# Antibody Fv variants against a Hyphomicrobiales cupin domain-containing protein

The target is a cupin domain-containing protein from Hyphomicrobiales, or possibly one domain of it.

Target sequence: MRMRYSRIFADSDGGSRFVDVETELELGFAAPPAEPLYAAKLSPASEAFWMGAVPTWKGDVPHTAPRRMAFVTVLGEYQITATSGETRKFPPGSVLLIEDTTGAGHMTRNISAGDTIVLAVALASQAQAVKEKAAGG

Starting Fv, numbered sequentially along each chain: VH: QVQLVQSGAEVKKPGASVKVSCKASGYTFSTYVMHWVRQAPGQGLEWMGYINHTFKKIKYNEKFRGKATMTSDTSASTAYMELSSLRSDDTAVYYCARQTSKNYASLYWGQGTTVTVSS VL: DIVMTQSPSTLSASVGDRVTITCKASQDVIKFLAWYQQKPGKAPKLLISDADNLQSGVPSRFSGSGSGTEFTLTISSLQPDDFATYFCQQTEKTPFTFGQGTKLEIK

Computed backbone of the complex, before any changes:
């Protein structure tokens, strides 16, 4: 079982780029005595919160992510344009790992007729995530 | 049909300058990054720089900073490369290239402009 | 600057052969690597982007693989149209440097 999602990150030249991520979910006993479930760890996380934009929200100016986050779209749809020129759309059920915390950033638009709402999960910094992964083994 | 049509061949003396044009058609000029690449006679390819119109960023290969000036005229869908203080080792074919919709690989290329610098 | 080293510099092969061209980067370029074909007097043609993404209209006998510092271009069954010079280019960090080229010649 595989999970596919988008990742946007700061490249080495002060821009932003998308890559596709494909994660293998491994069968295991997540909640015994229930039957095994497929799971994979995404990243160490600190908090979760709701984020929303009205249809008239102005996000199509360059901006960085304030910190590493995962966005799960639950209502509406938004799009992001990276400095590489790539534009991706995020309808309900889509996942974005947003990591361009430095550099020129990206442009964002609410492209739905109504509100767009995501579940946002704040993730540990890249350095902290590597450190915790090494410690937790 | 994406097309990049470059200006014609140029013969210049050392110390002169040259401005190569690259007229784009078949796509929205200002939404794609334009690259410049050169190839000296019998040599490989050398990346010179790019213009990102959407984010208003210009990147030069530092080897060509001060030698090359990249500009564009968005209303005319035309990119320009100006080379100053020409020397014989500036003799090359100069290409403009539009990248893919997703990454910095060069998908559509101009036909090339031969610049010859000789006494 | 990231130095891209291709091997071999020249390769002689026959129609129908399987050929492999290698490109090494002096630093980790992740998968941000492109392959081009160039014939005499013509502009380069993009074959592969991001190490393994075959461009539309490129024959399926072309494939790319690798990540990090080592990459390969493979032609599974060489055709007459494939005799050309091949270049890799890293697109991870400016300047987006090319390899020195591999000339593929008919044996």
């Amino acid at each position: 079982m595989r999970m596919r999602y988008s990742r946007i990150f700061a490249d080495s030249d002060g821009g932003s780029r998308f890559v596709d991520v494909e994660t293998e979910l491994e069968l295991g006993f997540a909640a015994p005595p229930a039957e095994p479930l497929y799971a994979a760890k995404l990243s160490p996380a600190s908090e979760a919160f709701w984020m929303g934009a009205v249809p008239t929200w102005k996000g199509d100016v360059p901006h960085t992510a304030p910190r590493r986050m995962a966005f799960v779209t639950v209502l509406g749809e938004y799009q992001i344009t990276a400095t590489s020129g790539e534009t991706r759309k995020f309808p309900p059920g889509s996942v974005l790992l947003i990591e361009d915390t430095t550099g020129a950033g990206h442009m964002t638009r609410n492209i739905s007729a109504g509100d767009t709402i995501v579940l946002a999960v704040a993730l540990a910094s890249q350095a902290q995530a590597v450190k915790e992964k090494a410690a937790g083994g | 049909q994406v097309q990049l049509v470059q200006s014609g061949a140029e013969v210049k003396k050392p110390g002169a300058s040259v401005k190569v044009s690259c007229k784009a058609s078949g796509y929205t000029f200002s939404t794609y990054v334009m690259h410049w690449v050169r190839q000296a006679p019998g040599q490989g390819l050398e990346w010179m720089g790019y213009i990102n119109h959407t984010f208003k960023k210009i990147k030069y290969n530092e080897k060509f900073r001060g030698k090359a000036t990249m500009t564009s005229d968005t209303s005319a869908s035309t990119a320009y490369m100006e080379l100053s203080s020409l020397r014989s080792d500036d003799t090359a074919v100069y290409y403009c290239a539009r990248q893919t919709s997703k990454n910095y690989a060069s998908l559509y290329w101009g036909q090339g402009t031969t610049v010859t610098v000789s006494s | 600057d990231i130095v891209m080293t291709q091997s071999p510099s020249t390769l002689s092969a026959s129609v129908g052969d399987r050929v492999t061209i290698t490109c090494k980067a002096s630093q980790d370029v992740i998968k941000f690597l492109a392959w081009y074909q160039q014939k005499p007097g013509k502009a380069p043609k993009l074959l592969i982007s991001d190490a393994d993404n075959l461009q539309s209209g490129v024959p399926s006998r072309f494939s790319g693989s690798g990540s990090g510092t080592e990459f390969t271009l493979t032609i599974s069954s060489l055709q007459p149209d494939d005799f050309a010079t091949y270049f890799c280019q890293q697109t991870e960090k400016t300047p987006f440097t090319f390899g020195q080229g591999t000339k593929l010649e008919i044996k």

All structures and binding effects described here are computed rather than measured.

## 1. Heavy F55I + heavy Y104R

Heavy F55, in CDR-H2, rests against target P62, A82, T83, H106 and M107, while heavy Y104, in CDR-H3, lies on target R17 and S84. On this prediction, F55I + Y104R would make binding much weaker, so the starting Fv remains the working design. The variant cannot be placed reliably on the target. Losing either ring could be responsible.

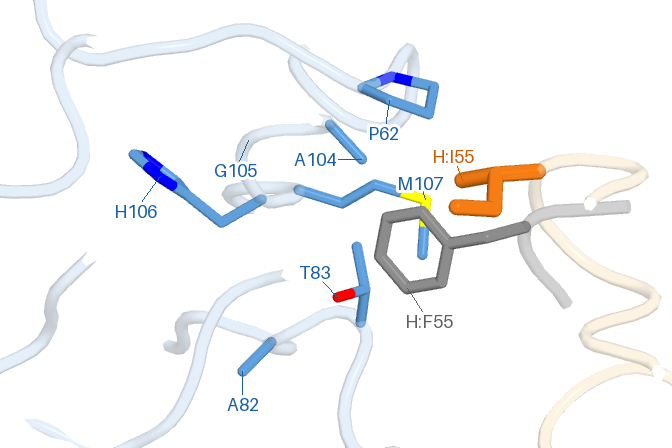
Heavy F55I near target P62, A82, T83, H106 and M107, with the old side chain gray, the new one orange and target residues blue. The close-ups each come from a single predicted structure, whose polar contacts are dashed; the text counts only contacts that most of the models share.

## 2. Heavy V33I

Heavy V33, in CDR-H1, only grazes target T83. The V33I variant is predicted to bind more strongly and becomes the working design. Isoleucine packs against target S84, suggesting that its extra carbon fills a small gap beside this loop.

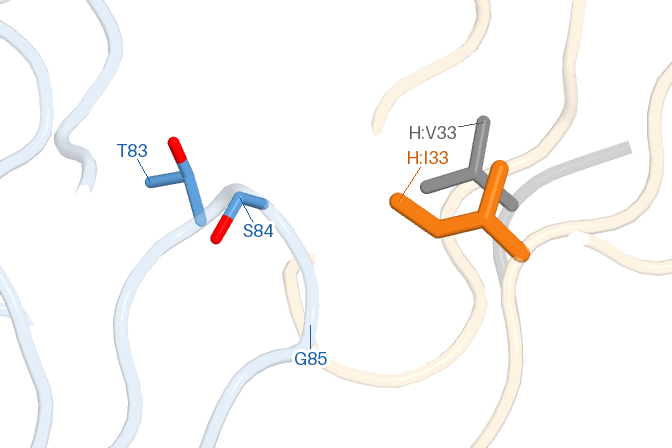
Heavy V33I with target T83, S84 and G85.

## 3. Heavy F55H

Heavy F55 sits among target P62, T81, A82, T83, H106 and M107. The modeling suggests that F55H, versus the working design, greatly loosens binding. No dependable binding arrangement emerges. Histidine is aromatic but smaller and more polar, which may suit the target's proline, alanine and methionine poorly.

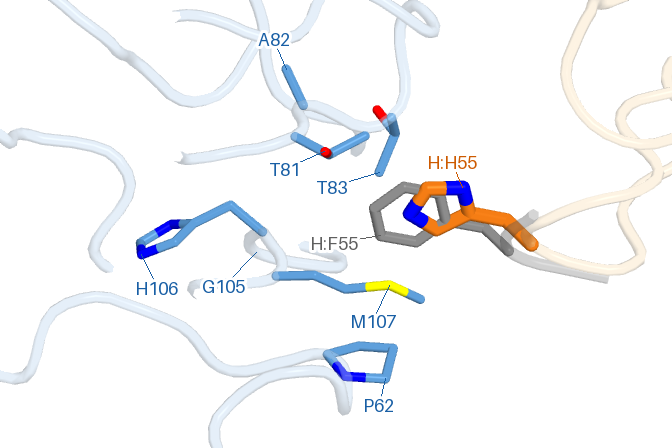
Heavy F55H with target P62, T81, A82, T83, H106 and M107.

## 4. Heavy Y104L

Heavy Y104 lies against target R17 and S84. On this prediction, Y104L would make binding much weaker. The complex is too uncertain to assign contacts. Leucine is hydrophobic but branched, and this site may need a flat ring.

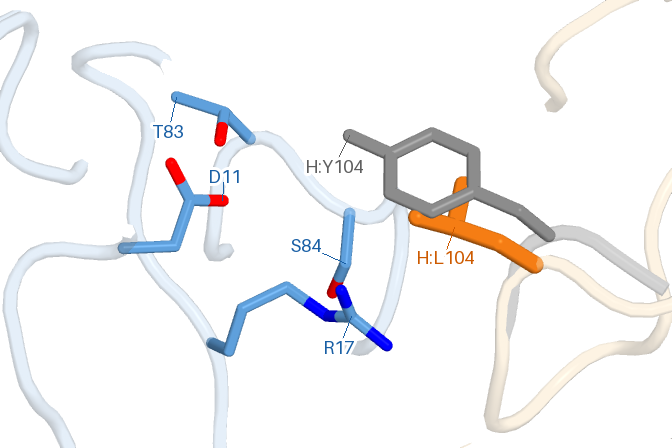
Heavy Y104L with target D11, R17, T83 and S84.

## 5. Heavy Y104K

The same heavy-chain tyrosine, contacting target R17 and S84, becomes lysine. The Y104K variant is expected to bind less strongly. Lysine still meets target S84 but brings a positive charge close to target R17, so both repulsion and the missing ring may contribute.

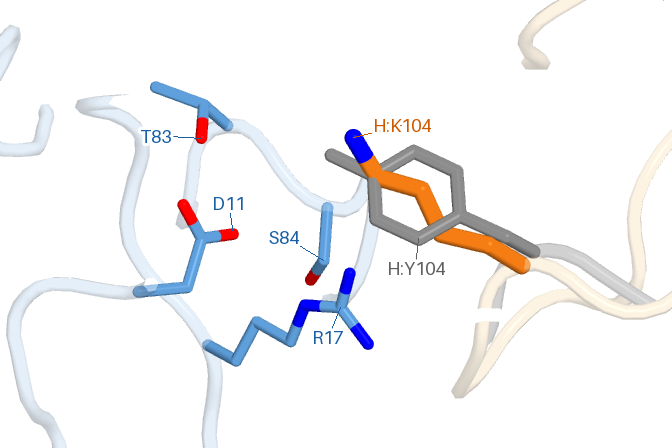
Heavy Y104K with target D11, R17, T83 and S84.

## 6. Heavy Y104F + light T91L

Heavy Y104 contacts target R17 and S84, and light T91, in CDR-L3, hydrogen-bonds to that arginine through its own backbone. The modeled complex suggests that Y104F + T91L tightens binding, and both mutations enter the working design.

Both new residues keep their predecessors' contacts, while light E92 loses a backbone hydrogen bond to target S12. The tyrosine hydroxyl appears dispensable, but the contacts do not explain the gain, and neither mutation can be credited alone.

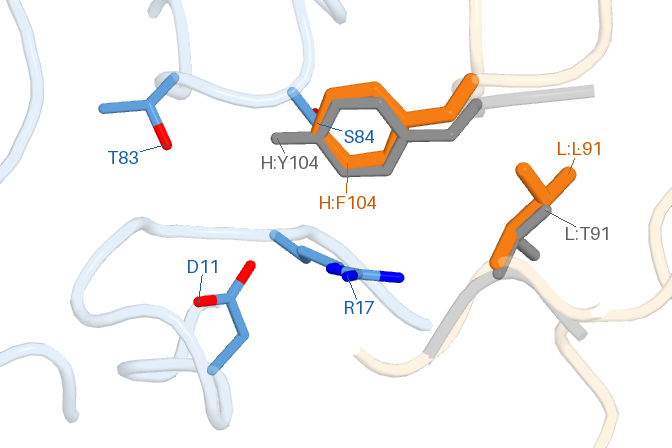
Heavy Y104F + light T91L with target D11, R17, T83 and S84.

## 7. Light F32Y

Light F32, in CDR-L1, covers target F9, R17 and V19. On this prediction, F32Y would leave binding about the same, and the working design keeps phenylalanine. Tyrosine packs only against target R17, suggesting that the other two contacts add little.

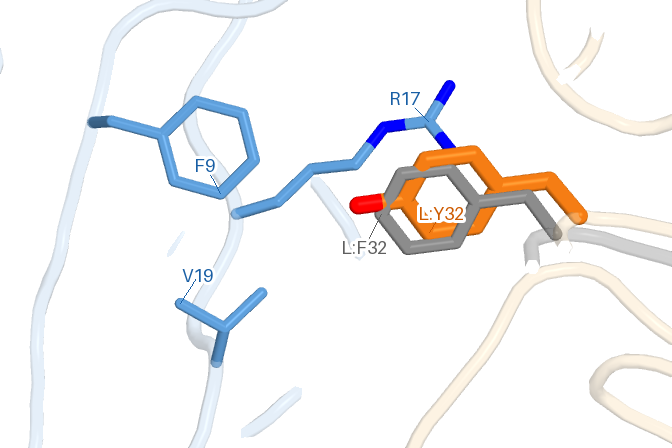
Light F32Y with target F9, R17 and V19.

## 8. Heavy N52V

Heavy N52, in CDR-H2, hydrogen-bonds to the backbone of target T83. The N52V variant is predicted to bind far less strongly. Its placement on the target is uncertain. Valine's side chain cannot form hydrogen bonds, so the mutation probably removes an anchor on this target loop.

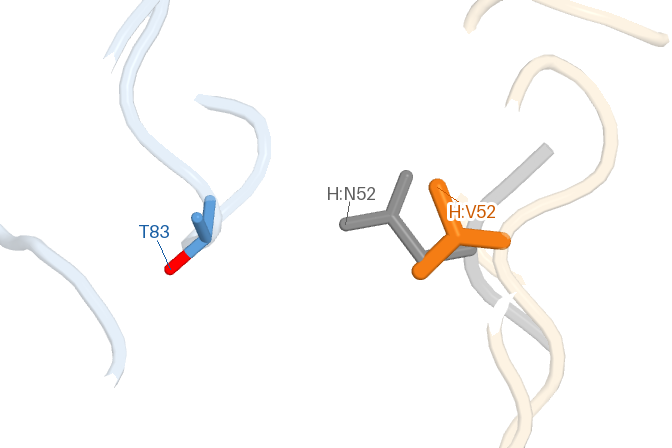
Heavy N52V, overlaid on the working design's pose, with target T83.

## 9. Heavy K57I + heavy F104K + light Q55E

Heavy K57, in CDR-H2, brushes target D13, and heavy F104 rests on target R17 and S84. Light Q55, in CDR-L2, has no consistent target contact. The modeling suggests that the three mutations greatly loosen binding relative to the working design. No reliable complex results. Lysine at heavy 104 is a plausible cause, given variant 5, but the other mutations may contribute.

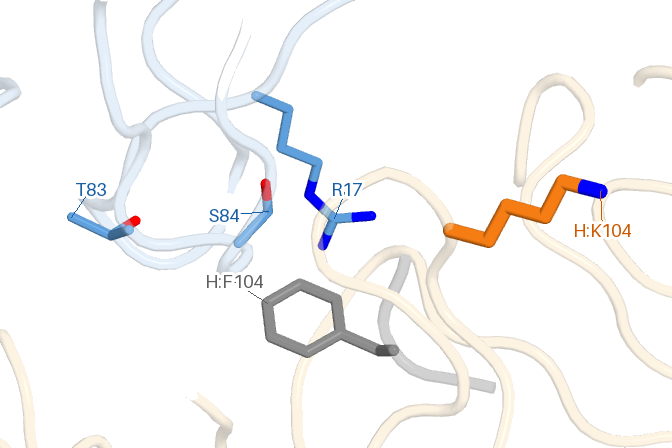
Heavy F104K, overlaid on the working design's pose, with target R17, T83 and S84.

## 10. Heavy S101I

In the working design, heavy S101 of CDR-H3 makes only glancing contact with target G85, E86 and T87. On this prediction, S101I would make binding weaker. Isoleucine skims target G85 and E86, and heavy I33 regains packing against target S84. These contacts do not explain the loss, although a bulky, branched residue might strain the CDR loop.

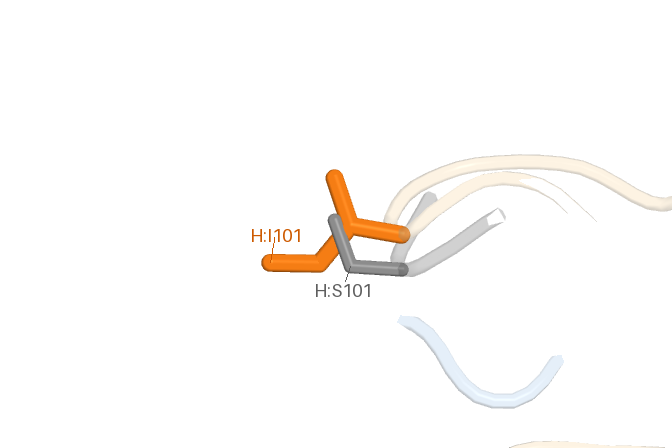
Close-up of heavy S101I.

## 11. Light E92S

Light E92, in CDR-L3, hydrogen-bonds to target S12 through its side chain and to target R17 through its backbone. The E92S variant is expected to bind less strongly. Only the backbone bond survives, presumably because serine is too short to reach target S12.

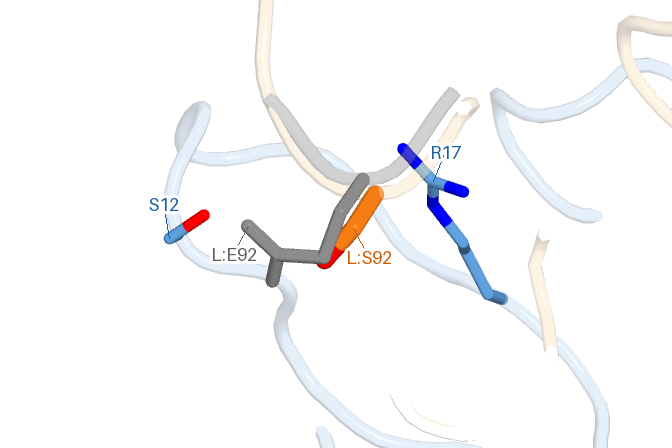
Light E92S with target S12 and R17.

## 12. Heavy Q99N

Heavy Q99, in CDR-H3, hydrogen-bonds to the backbone of target S84. The modeling suggests that Q99N, versus the working design, loosens binding sharply. The bound arrangement is unresolved. Asparagine keeps the amide but is one methylene shorter, which may compromise the fit against this target loop.

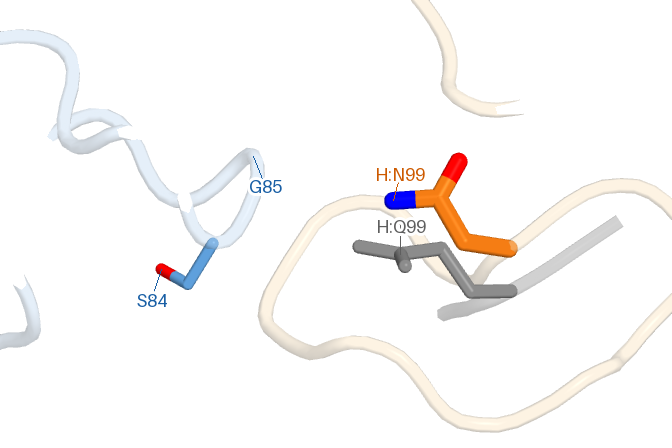
Heavy Q99N with target S84 and G85.

## 13. Heavy T31D + heavy T54P + light F32Y

Heavy T31, in CDR-H1, has no persistent target contact. Heavy T54, in CDR-H2, leans on target M107, and light F32 covers target F9, R17 and V19. On this prediction, the three mutations would make binding stronger, and all join the working design.

Heavy D31 still lacks a stable contact, heavy P54 only grazes target M107, and light Y32 packs against target R17. Light E92 recovers its backbone hydrogen bond to target S12, while light K93 stops packing there. Since F32Y alone is roughly neutral, the gain probably involves the heavy-chain mutations. Proline might stiffen CDR-H2, but its effect is not isolated.

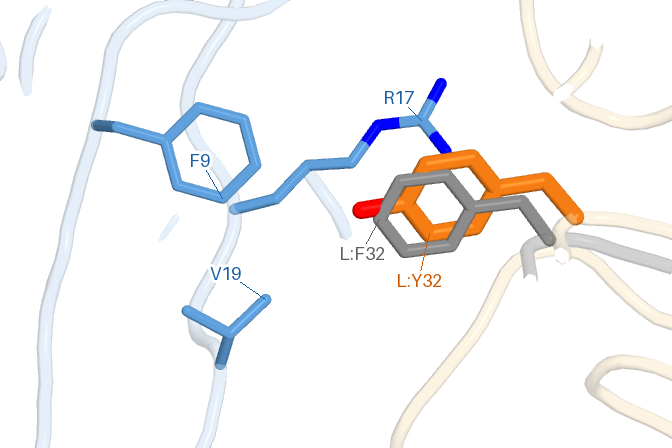
Light F32Y with target F9, R17 and V19.

## 14. Heavy F55L

Heavy F55, now beside a proline, still contacts target P62, T81, A82, T83, H106 and M107. The F55L variant is predicted to bind far less strongly. It yields no trustworthy pose. Together with the histidine result, this suggests that the patch needs a side chain that is both aromatic and nonpolar.

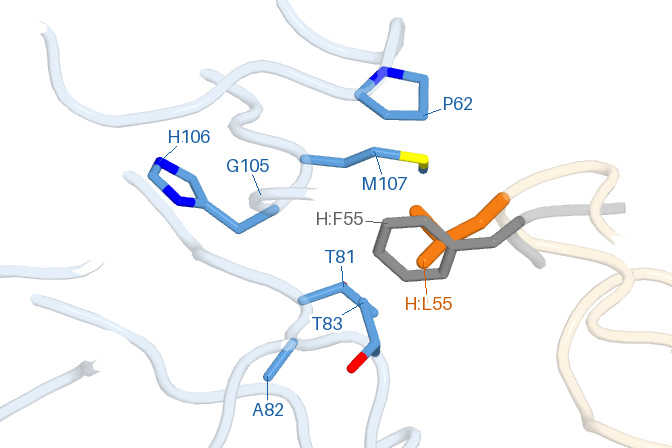
Heavy F55L with target P62, T81, A82, T83, H106 and M107.

## 15. Heavy Q99N + light K31I + light Y32F

Heavy Q99 bonds to the backbone of target S84. In CDR-L1, light K31 has no regular target contact and light Y32 lies on target R17. The modeled complex suggests that the combination greatly loosens binding.

Heavy N99 keeps the hydrogen bond, light I31 gains no lasting contact, and light F32 meets target F9 and R17. Light E92 loses its backbone bond to target S12. Variant 12 makes Q99N the likeliest cause, perhaps because the shorter side chain bonds only at some cost to the surrounding fit.

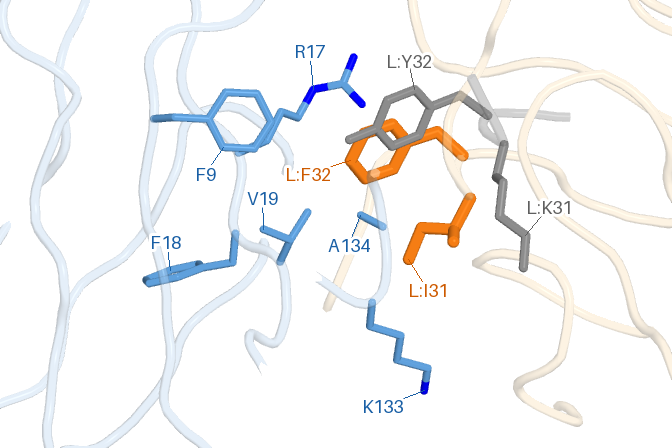
Light Y32F + light K31I with target F9, R17, F18, V19, K133 and A134.

## 16. Light L91D

The backbone of light L91 hydrogen-bonds to target R17. On this prediction, L91D would make binding weaker. Aspartate keeps that bond but gains no salt bridge, and light E92 loses its backbone bond to target S12. An unpaired charge may unsettle CDR-L3.

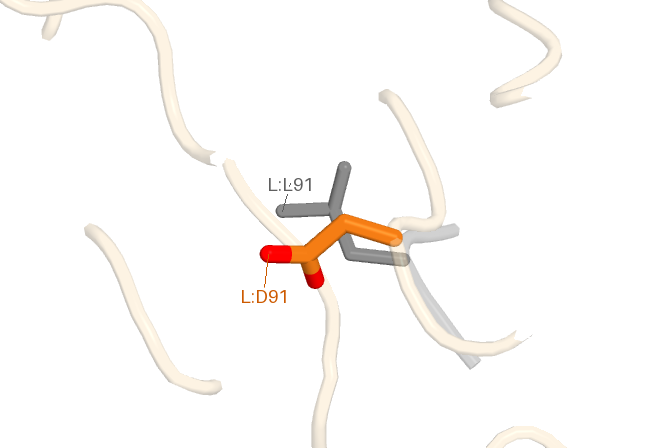
Close-up of light L91D.

## Final design and interface preferences

The best design is variant 13, which carries heavy T31D + V33I + T54P + Y104F and light F32Y + T91L. It is predicted to bind much more strongly than the starting Fv, with a confidently modeled interface.

Final Fv: VH: QVQLVQSGAEVKKPGASVKVSCKASGYTFSDYIMHWVRQAPGQGLEWMGYINHPFKKIKYNEKFRGKATMTSDTSASTAYMELSSLRSDDTAVYYCARQTSKNFASLYWGQGTTVTVSS VL: DIVMTQSPSTLSASVGDRVTITCKASQDVIKYLAWYQQKPGKAPKLLISDADNLQSGVPSRFSGSGSGTEFTLTISSLQPDDFATYFCQQLEKTPFTFGQGTKLEIK

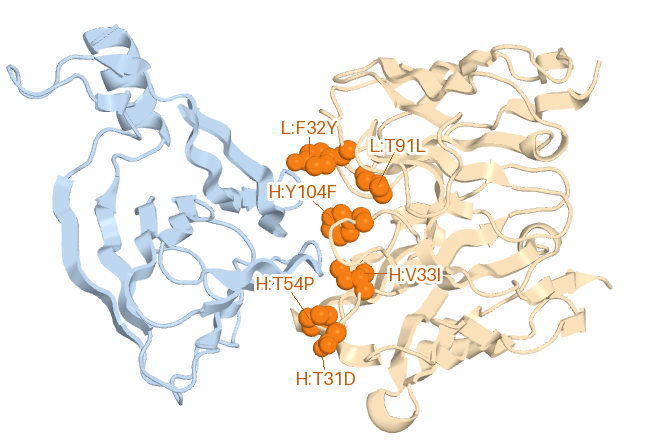
The final complex, with the target pale blue, the Fv pale orange and side chains that differ from the start as orange spheres.

The predictions favor phenylalanine at heavy 55, against the patch around target P62, A82 and M107, and aromatic rings at heavy 104 and light 32, against target R17. Either phenylalanine or tyrosine serves at light 32. Isoleucine is preferred to valine at heavy 33.

They also favor polar side chains of suitable reach. Heavy N52 and Q99 hold the backbone of target T83 and S84, and light E92 reaches target S12. Light T94 bonds to target D13 and heavy K102 packs against target E86, although neither is varied. Heavy D31, heavy P54 and light L91 improve predicted binding only as tested, within combinations.

The predictions disfavor aliphatic residues or histidine at heavy 55, leucine or a positive charge at heavy 104, and valine at heavy 52. They likewise argue against shortening heavy 99 or light 92, placing isoleucine at heavy 101, or introducing aspartate at light 91.